The target is a cupin from Spirochaetota.

Target sequence: MVESKQFDGDGLHLVYDQGEWVIGIKNYKKANDISTLRTLERHNETDESFVLLTGACTLLCYDDTLPFASAVELVAMQEHTVYTIPKGIWHTTIMVPGAKMILIERSGTSMENSELYDLNASVIEKIQAEIR

Starting minibinder sequence: RRLPPDDFDEALPPLEMALLVLLARKYRAGRLSPSDAEEYRSYQERYGEGESEDEFADRVLRYGER

A model of the two together, with the target as the first chain:
Amino acid sequence: MVESKQFDGDGLHLVYDQGEWVIGIKNYKKANDISTLRTLERHNETDESFVLLTGACTLLCYDDTLPFASAVELVAMQEHTVYTIPKGIWHTTIMVPGAKMILIERSGTSMENSELYDLNASVIEKIQAEIR
Amino acid sequence: RRLPPDDFDEALPPLEMALLVLLARKYRAGRLSPSDAEEYRSYQERYGEGESEDEFADRVLRYGER
Repeated sequence: MVESKQFDGDGLHLVYDQGEWVIGIKNYKKANDISTLRTLERHNETDESFVLLTGACTLLCYDDTLPFASAVELVAMQEHTVYTIPKGIWHTTIMVPGAKMILIERSGTSMENSELYDLNASVIEKIQAEIR
Repeated sequence: RRLPPDDFDEALPPLEMALLVLLARKYRAGRLSPSDAEEYRSYQERYGEGESEDEFADRVLRYGER
């Protein structure tokens, strides 16, 4: 029979995790707010796909293997569009209150195959000015 | 005019450098907001060795190809 799942709490909740992929509902939480921006993350063994369902989210992506002119991208997501962040790309999802999106990635993603990057104050201030 | 080739590498983290390159693009395009202009001037004062705003933007954009 068809299973259906909803989630209206804060943050990420996995609604499917019994295969090679997980599917989550990612709602706004304070850690994803622009005011609390502190780190980027990257996952070395999975791409990450997002679909914005409502509200607003900016994807910040940084590829440290590209020339400086091409290394950073800020993407204001459109609804009903699939955005895929390739494995190895530094990123964060900057959400506003009320934002909800679908997240898809491979099972087994953990800190053993992921990294954190601490942003300095000058970078944080610049990103905050760009997004407001 | 001779510009120091390595000042940015030693002074700025790579992500900050990438953001400065984007700021220089806004300068070249005439699209600096008032806050961007203040930030651009701050970088020019720190890393511009007597060069004009245009010459500083040229150096930043050239470095951005690295």

All structures here were modeled, so every effect on binding is a prediction rather than a measurement.

## Mutant 1: A18→Q

The binder substitution A18→Q was predicted to weaken binding greatly. A18, in the first helix, had packed against the target's F68, and with glutamine there the model could not place the binder reliably. The site probably had too little room for a longer, polar side chain.

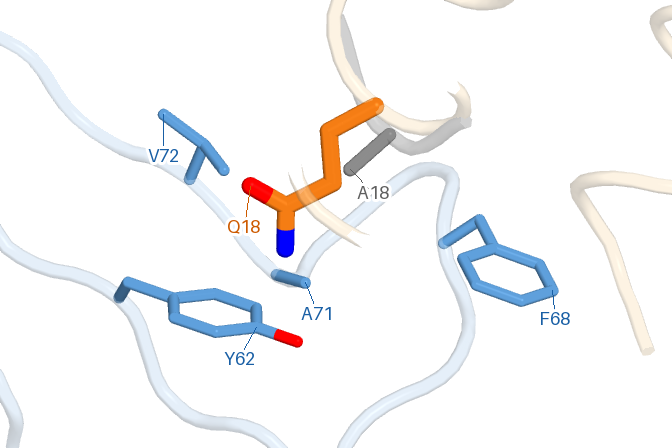
A18→Q overlaid on the earlier design's pose near target Y62, F68, A71 and V72, with the old side chain gray, the new one orange and target residues blue. The close-ups each come from a single predicted structure, whose polar contacts are dashed; the discussion ignores those that don't recur across predictions.

## Mutant 2: R66→L

R66→L, at the binder's C-terminus, ranked better and became the current lead. Arginine had rested against target F68. Leucine kept that contact and added a backbone-to-backbone hydrogen bond with F68, perhaps because a compact, nonpolar side chain settled better on the ring. Binder L15 and L19 also gained packing on target V72 and I127, respectively.

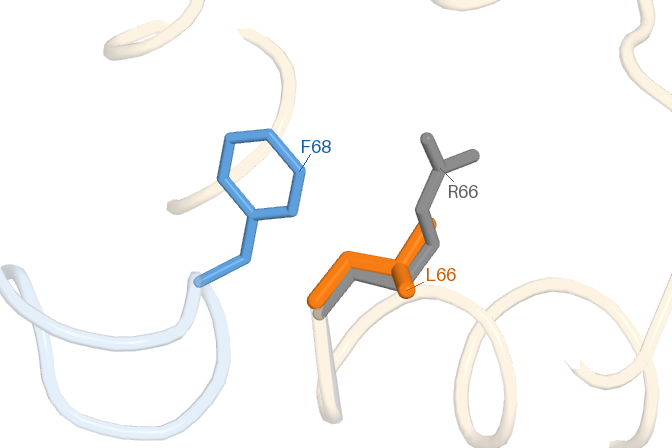
R66→L beside target F68.

## Mutant 3: D36→E/E39→K

In the binder's second helix, D36→E/E39→K was expected to hurt. Both original residues had formed salt bridges with target K126, and both bridges disappeared. E36 lay against the like-charged target E130, while K39 paired with target E125, apparently too little compensation. Binder L15 also lost contact with target V72.

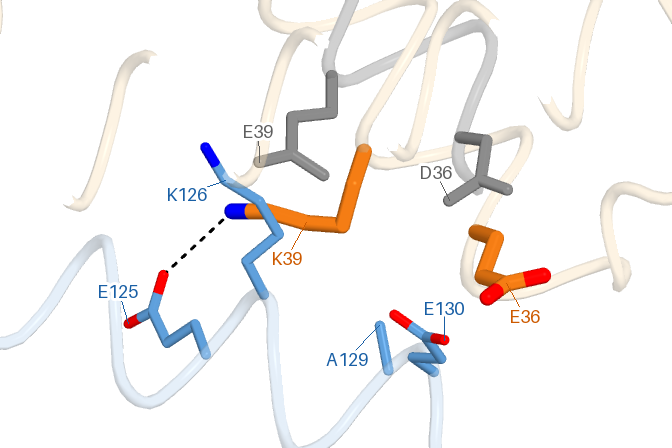
D36→E/E39→K with target E125, K126, A129 and E130.

## Mutant 4: P14→L/A18→G

P14→L/A18→G ranked far worse and gave no dependable binding pose. Binder P14 had only grazed target Y62 and F68, while A18 had packed on F68. Glycine removes the methyl group and tends to destabilize helices, but the added bulk at position 14 could also have been responsible.

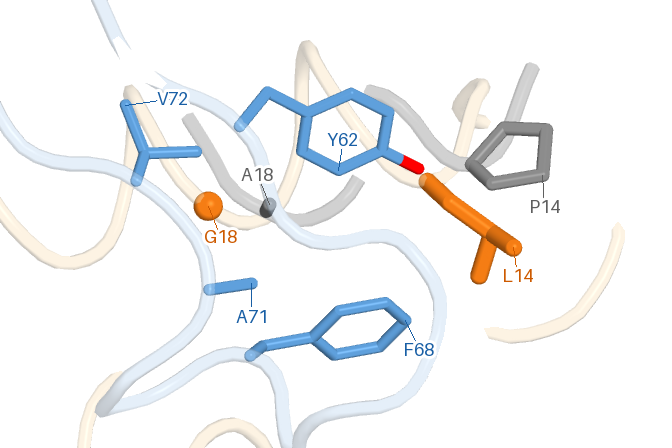
P14→L/A18→G near target Y62, F68, A71 and V72.

## Mutant 5: A18→L

A large loss of binding was predicted for A18→L. The binder's alanine contact with target F68 again gave way to an uncertain pose. Since nonpolar leucine fared like polar glutamine, size was the likelier problem at this position.

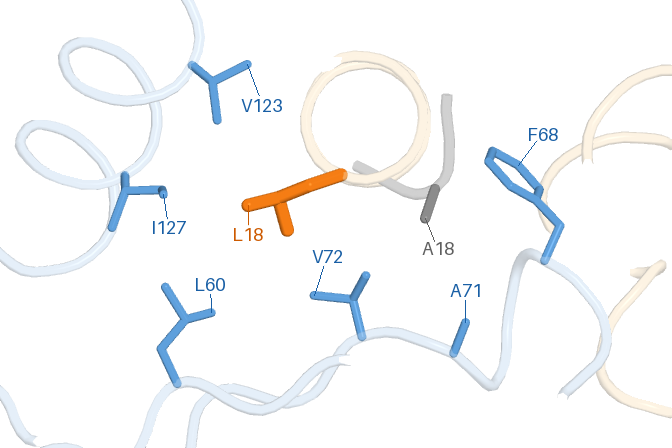
A18→L among target L60, F68, A71, V72, V123 and I127.

## Mutant 6: L22→R/R25→Q

L22→R/R25→Q, in the binder's first helix, was predicted to strengthen binding and became the current lead. L22 had simply packed on target V72. Arginine, with its long stem and charged tip, kept that packing, hydrogen-bonded to the V72 backbone and formed a salt bridge with target E130. Q25 only brushed target A69, whose backbone R25 had hydrogen-bonded.

Elsewhere, binder E16 gained a salt bridge with target K126, and binder L23 and K26 packed on target K126 and E130, respectively, although binder L15 left target V72. The contacts suggested R22 as the main contributor, but neither substitution was tested alone.

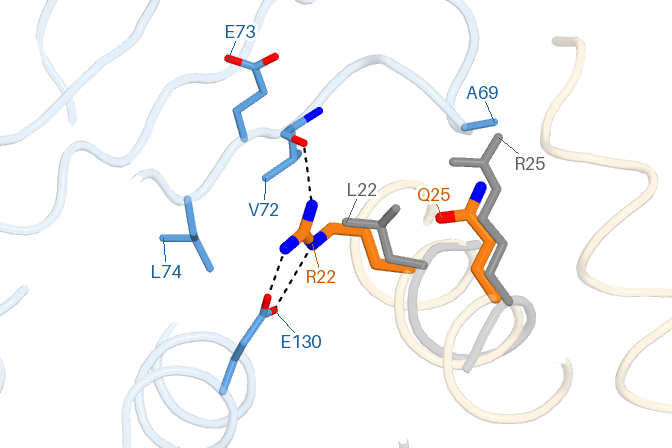
L22→R/R25→Q with target A69, V72, E73, L74 and E130.

## Mutant 7: L20→F/L23→S

L20→F/L23→S ranked worse than the current lead. Binder L20 had made no lasting target contact, and phenylalanine barely reached target K126. S23 replaced leucine's packing on K126 with a hydrogen bond. Binder E16 traded its K126 salt bridge for a hydrogen bond to target S122, and binder S35 lost its bond to the target A129 backbone. The cost could not be assigned to either substitution.

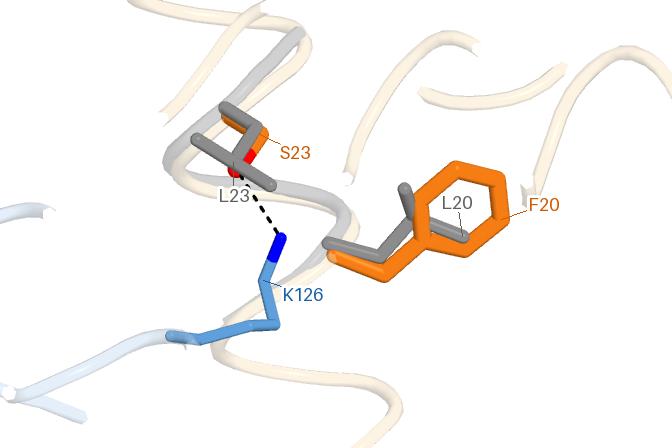
L20→F/L23→S beside target K126.

## Mutant 8: E65→A/L66→R

In the binder's tail, E65→A/L66→R was expected to hurt badly. Position 65 lost only a glancing contact with target P67. R66, however, merely skimmed target P67 and F68, giving up leucine's packing and backbone hydrogen bond. Binder G64 also lost its backbone bond to F68, suggesting that the tail had loosened from this target loop.

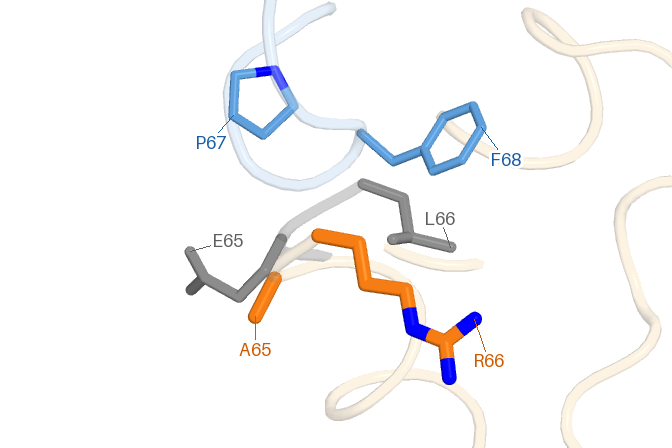
E65→A/L66→R with target P67 and F68.

## Mutant 9: E16→S

E16→S was predicted to weaken binding sharply, leaving the binder without a convincing pose. In the first helix, E16 had packed on target V123 and formed a salt bridge with target K126. Serine, short and uncharged, was probably unable to replace those contacts.

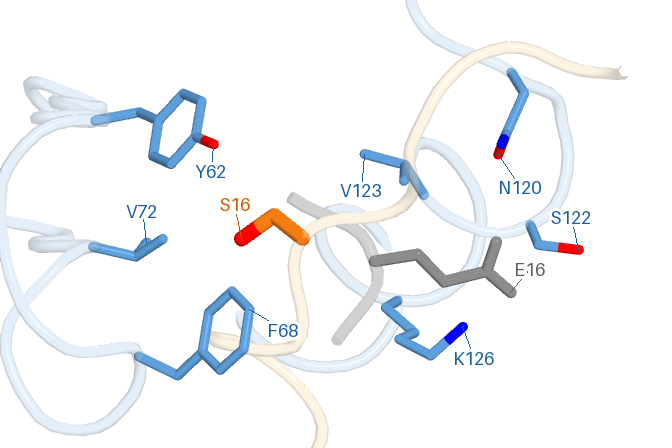
E16→S overlaid on the earlier design's pose near target N120, S122, V123 and K126.

## Mutant 10: E39→K/Y63→L

The ranking worsened with E39→K/Y63→L. Binder E39 had packed on target E125 and K126, despite sharing the charge of E125. Lysine formed a salt bridge with E125 but lost the packing, which may have mattered more. Position 63, in the third helix, barely met target F68 as either tyrosine or leucine.

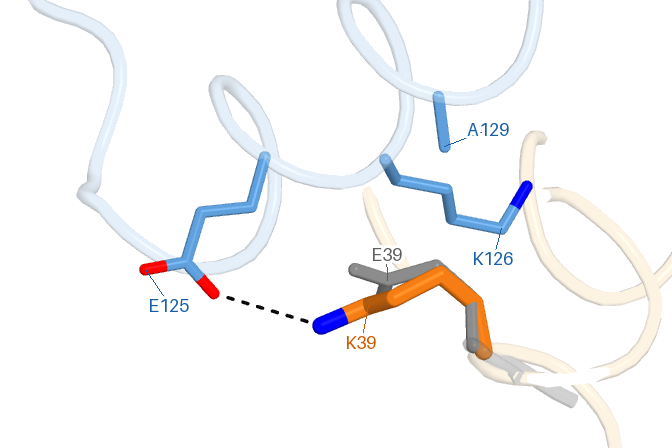
E39→K with target E125, K126 and A129.

## Mutant 11: D36→Q/G64→A

D36→Q/G64→A was expected to hurt binding. Binder Q36 removed a like-charge pairing with target E130 and packed on target A129 and E130, which looked favorable. At the end of the third helix, however, A64 lost the backbone hydrogen bonds that glycine had made with target F68 and A69. That close approach may have depended on glycine's small size or flexibility.

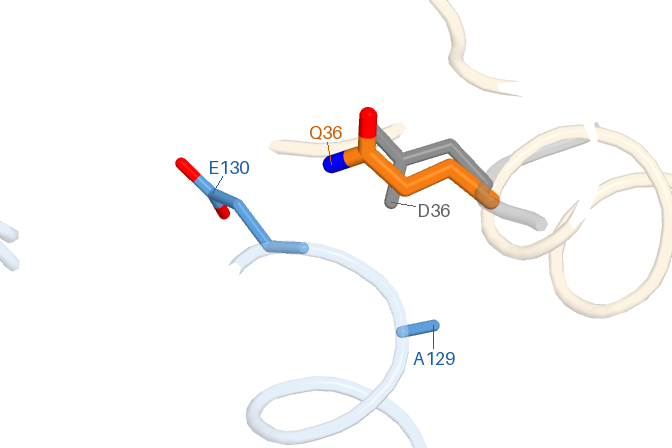
D36→Q beside target A129 and E130.

## Mutant 12: K26→N/E39→R

Weaker binding was predicted for K26→N/E39→R. Binder K26 had packed and formed a salt bridge with target E130, whereas the shorter asparagine held no steady contact. R39 kept the packing on target E125 and K126 and gained a salt bridge with E125.

The losses elsewhere may have outweighed that gain. Binder E16 lost its bridge to target K126, and binder R22 and S35 lost their hydrogen bonds to the target backbone. R22 also came near the like-charged K126.

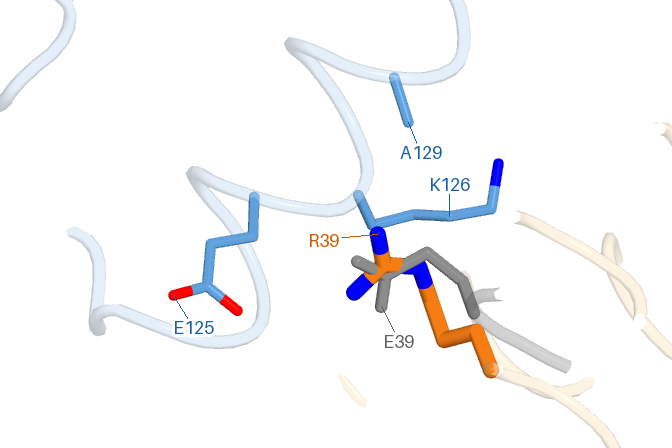
E39→R with target E125, K126 and A129.

## Mutant 13: L66→Q

L66→Q ranked worse. The binder's last residue kept its backbone hydrogen bond with target F68 but no longer packed on it, although binder Y63 gained some packing there. This single substitution suggested that leucine's nonpolar side chain mattered beyond the backbone bond.

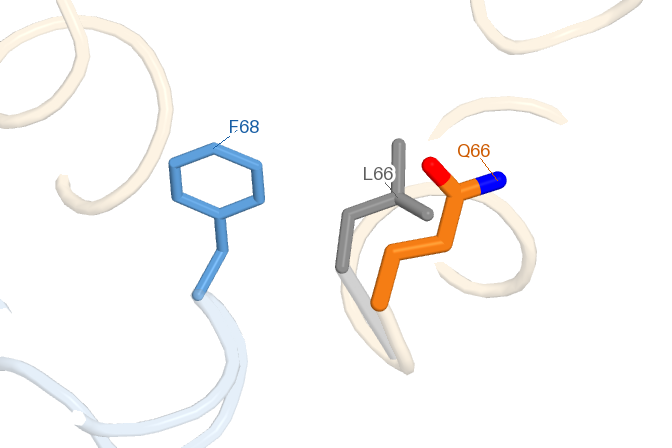
L66→Q beside target F68.

## Mutant 14: E16→D

E16→D was expected to hurt severely, and no reliable pose emerged. Binder E16 had contacted target V123 and K126, and keeping its negative charge was not enough. Aspartate is one methylene shorter and, like serine, less suited to helices, so reach or helix stability may have been lost.

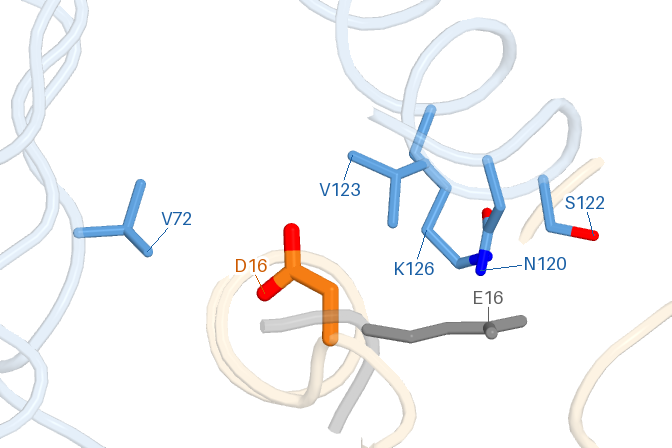
E16→D overlaid on the earlier design's pose near target N120, S122, V123 and K126.

## Mutant 15: P14→V/L15→F

P14→V/L15→F ranked far below the current lead. Binder V14 packed on target F68, as proline had in the lead. L15 had nestled against target Y62, Y117 and V123, while phenylalanine exchanged Y117 for V72 and L119.

Binder R2 gained contacts with target L66 and F68, but binder E16, L23 and K26 lost their packing on target V123, K126 and E130, respectively. The larger ring or the loss of proline may have shifted the first helix.

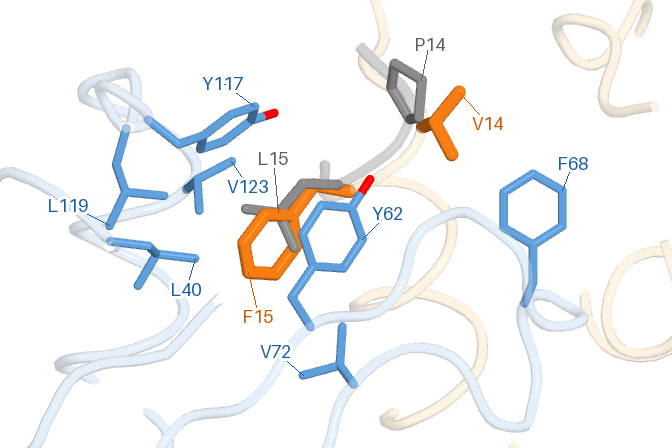
P14→V/L15→F among target Y62, F68, V72, Y117, L119 and V123.

## Mutant 16: R22→Y/Y63→F

R22→Y/Y63→F was predicted to weaken binding substantially. Binder Y22 packed on target L74 and E130 and hydrogen-bonded to E130, but it lost arginine's salt bridge and both the packing and the backbone bond at target V72. Position 63 still only grazed target F68, making position 22 the likelier cause.

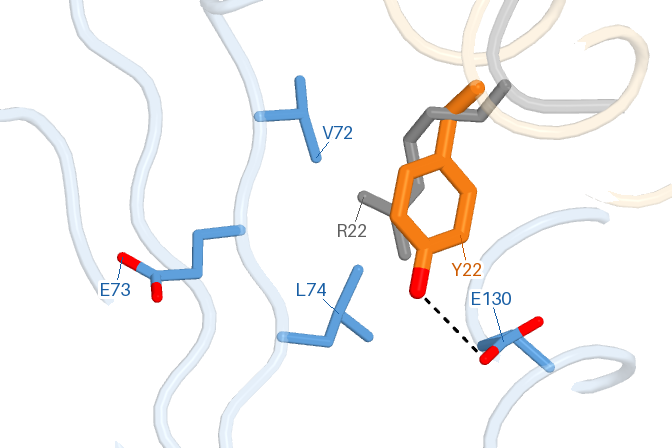
R22→Y with target V72, E73, L74 and E130.

## Mutant 17: L23→S/E65→A

L23→S/E65→A was expected to help and became the current lead. Binder S23 again replaced packing on target K126 with a hydrogen bond, while position 65 stayed in faint contact with target P67. Binder E16 lost its salt bridge to K126, and binder Y43 lost its hydrogen bond to it.

These contacts did not clearly explain the gain. Both substitutions had appeared in worse-ranked mutants, so their effects may have been masked by their earlier partners or depended on context.

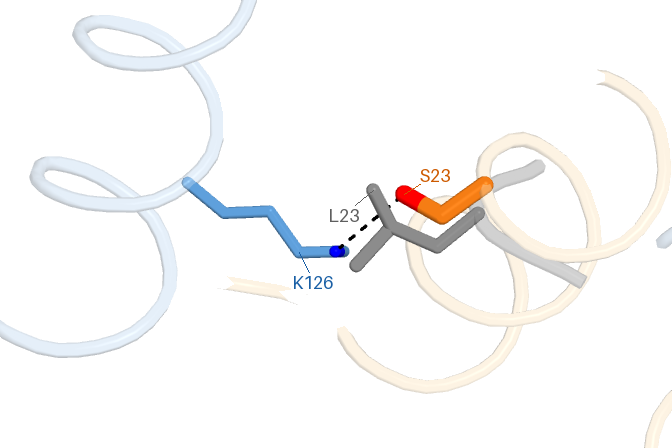
L23→S beside target K126.

## Mutant 18: L15→M/K26→M

L15→M/K26→M ranked worse. Binder M15 kept target Y62 and V123, exchanged Y117 for L40 and L119, and added a hydrogen bond from its backbone to Y62. Uncharged M26 lost the salt bridge with target E130 and scarcely touched it. As in the mutant carrying K26→N, binder R22 lost its bond to the target V72 backbone, hinting that K26 helped hold this region in place.

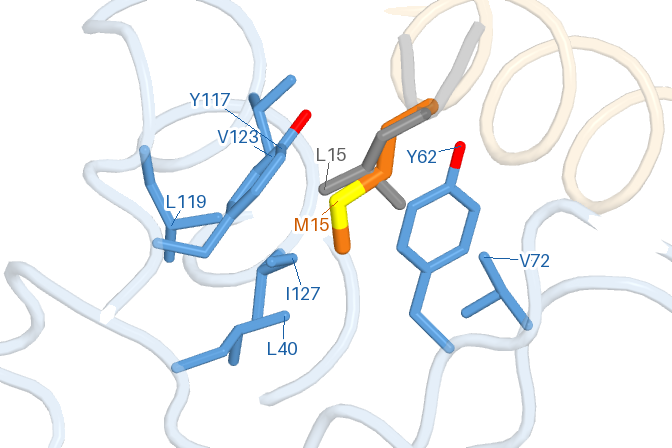
L15→M among target L40, Y62, Y117, L119 and V123.

## Mutant 19: S42→A/L66→R

S42→A/L66→R was predicted to weaken binding. Position 42, in the binder's second helix, had no stable target contact before or after. R66 lost leucine's packing and backbone bond with target F68 and only brushed target P67, in keeping with the earlier preference for leucine.

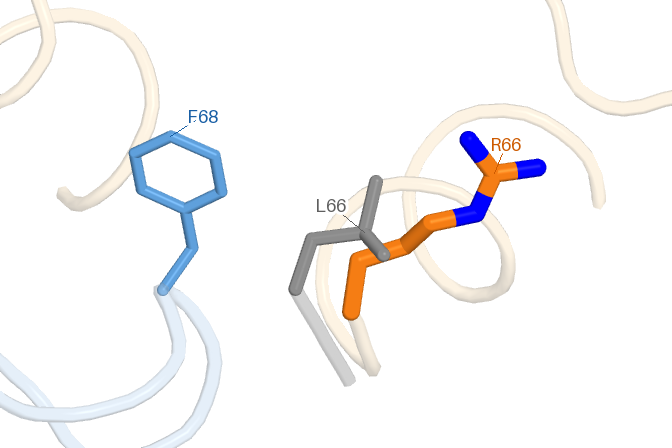
L66→R beside target F68.

## The final design

Mutant 17 was the best overall, carrying L22→R, L23→S, R25→Q, E65→A and R66→L. It ranked far better than the starting design, and its interface was modeled with confidence.

Final sequence: RRLPPDDFDEALPPLEMALLVRSAQKYRAGRLSPSDAEEYRSYQERYGEGESEDEFADRVLRYGAL

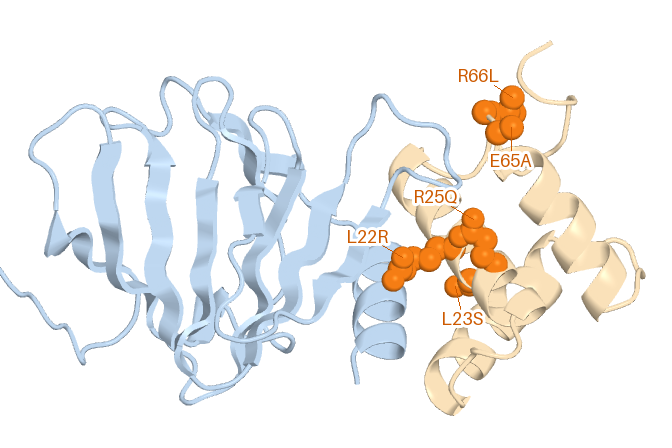
The final complex, with the target pale blue, the binder pale orange and side chains that differ from the start as orange spheres.

## What the predictions favored

The predictions favored a snug, largely nonpolar face on the binder's first helix. L15 met target Y62, Y117 and V123, L19 met target V123, K126 and I127, and M17, A18 and V21 gathered around target F68. Position 18 did best as alanine. Position 16, against target V123, needed glutamate rather than the shorter residues tried, even though its salt bridge was absent from the final model.

Further along the helix, long positive side chains were preferred at binder positions 22 and 26, both pairing with target E130, with R22 also bonding to the target V72 backbone. Polar S23 and Q25 hydrogen-bonded to target K126 and the A69 backbone, though their individual value was not isolated. In the tail, the models favored G64 for backbone bonds to target F68 and A69, and nonpolar L66 against F68.

The changes to avoid were enlarging position 18, shortening position 16 and putting arginine or glutamine at position 66. Paired substitutions also argued, less directly, against replacing L15 or G64 and against removing the charge at 22 or 26. Every mutant with a positive residue at binder position 39 ranked worse despite a new salt bridge to target E125, so an added contact had to be weighed against what was lost across the interface.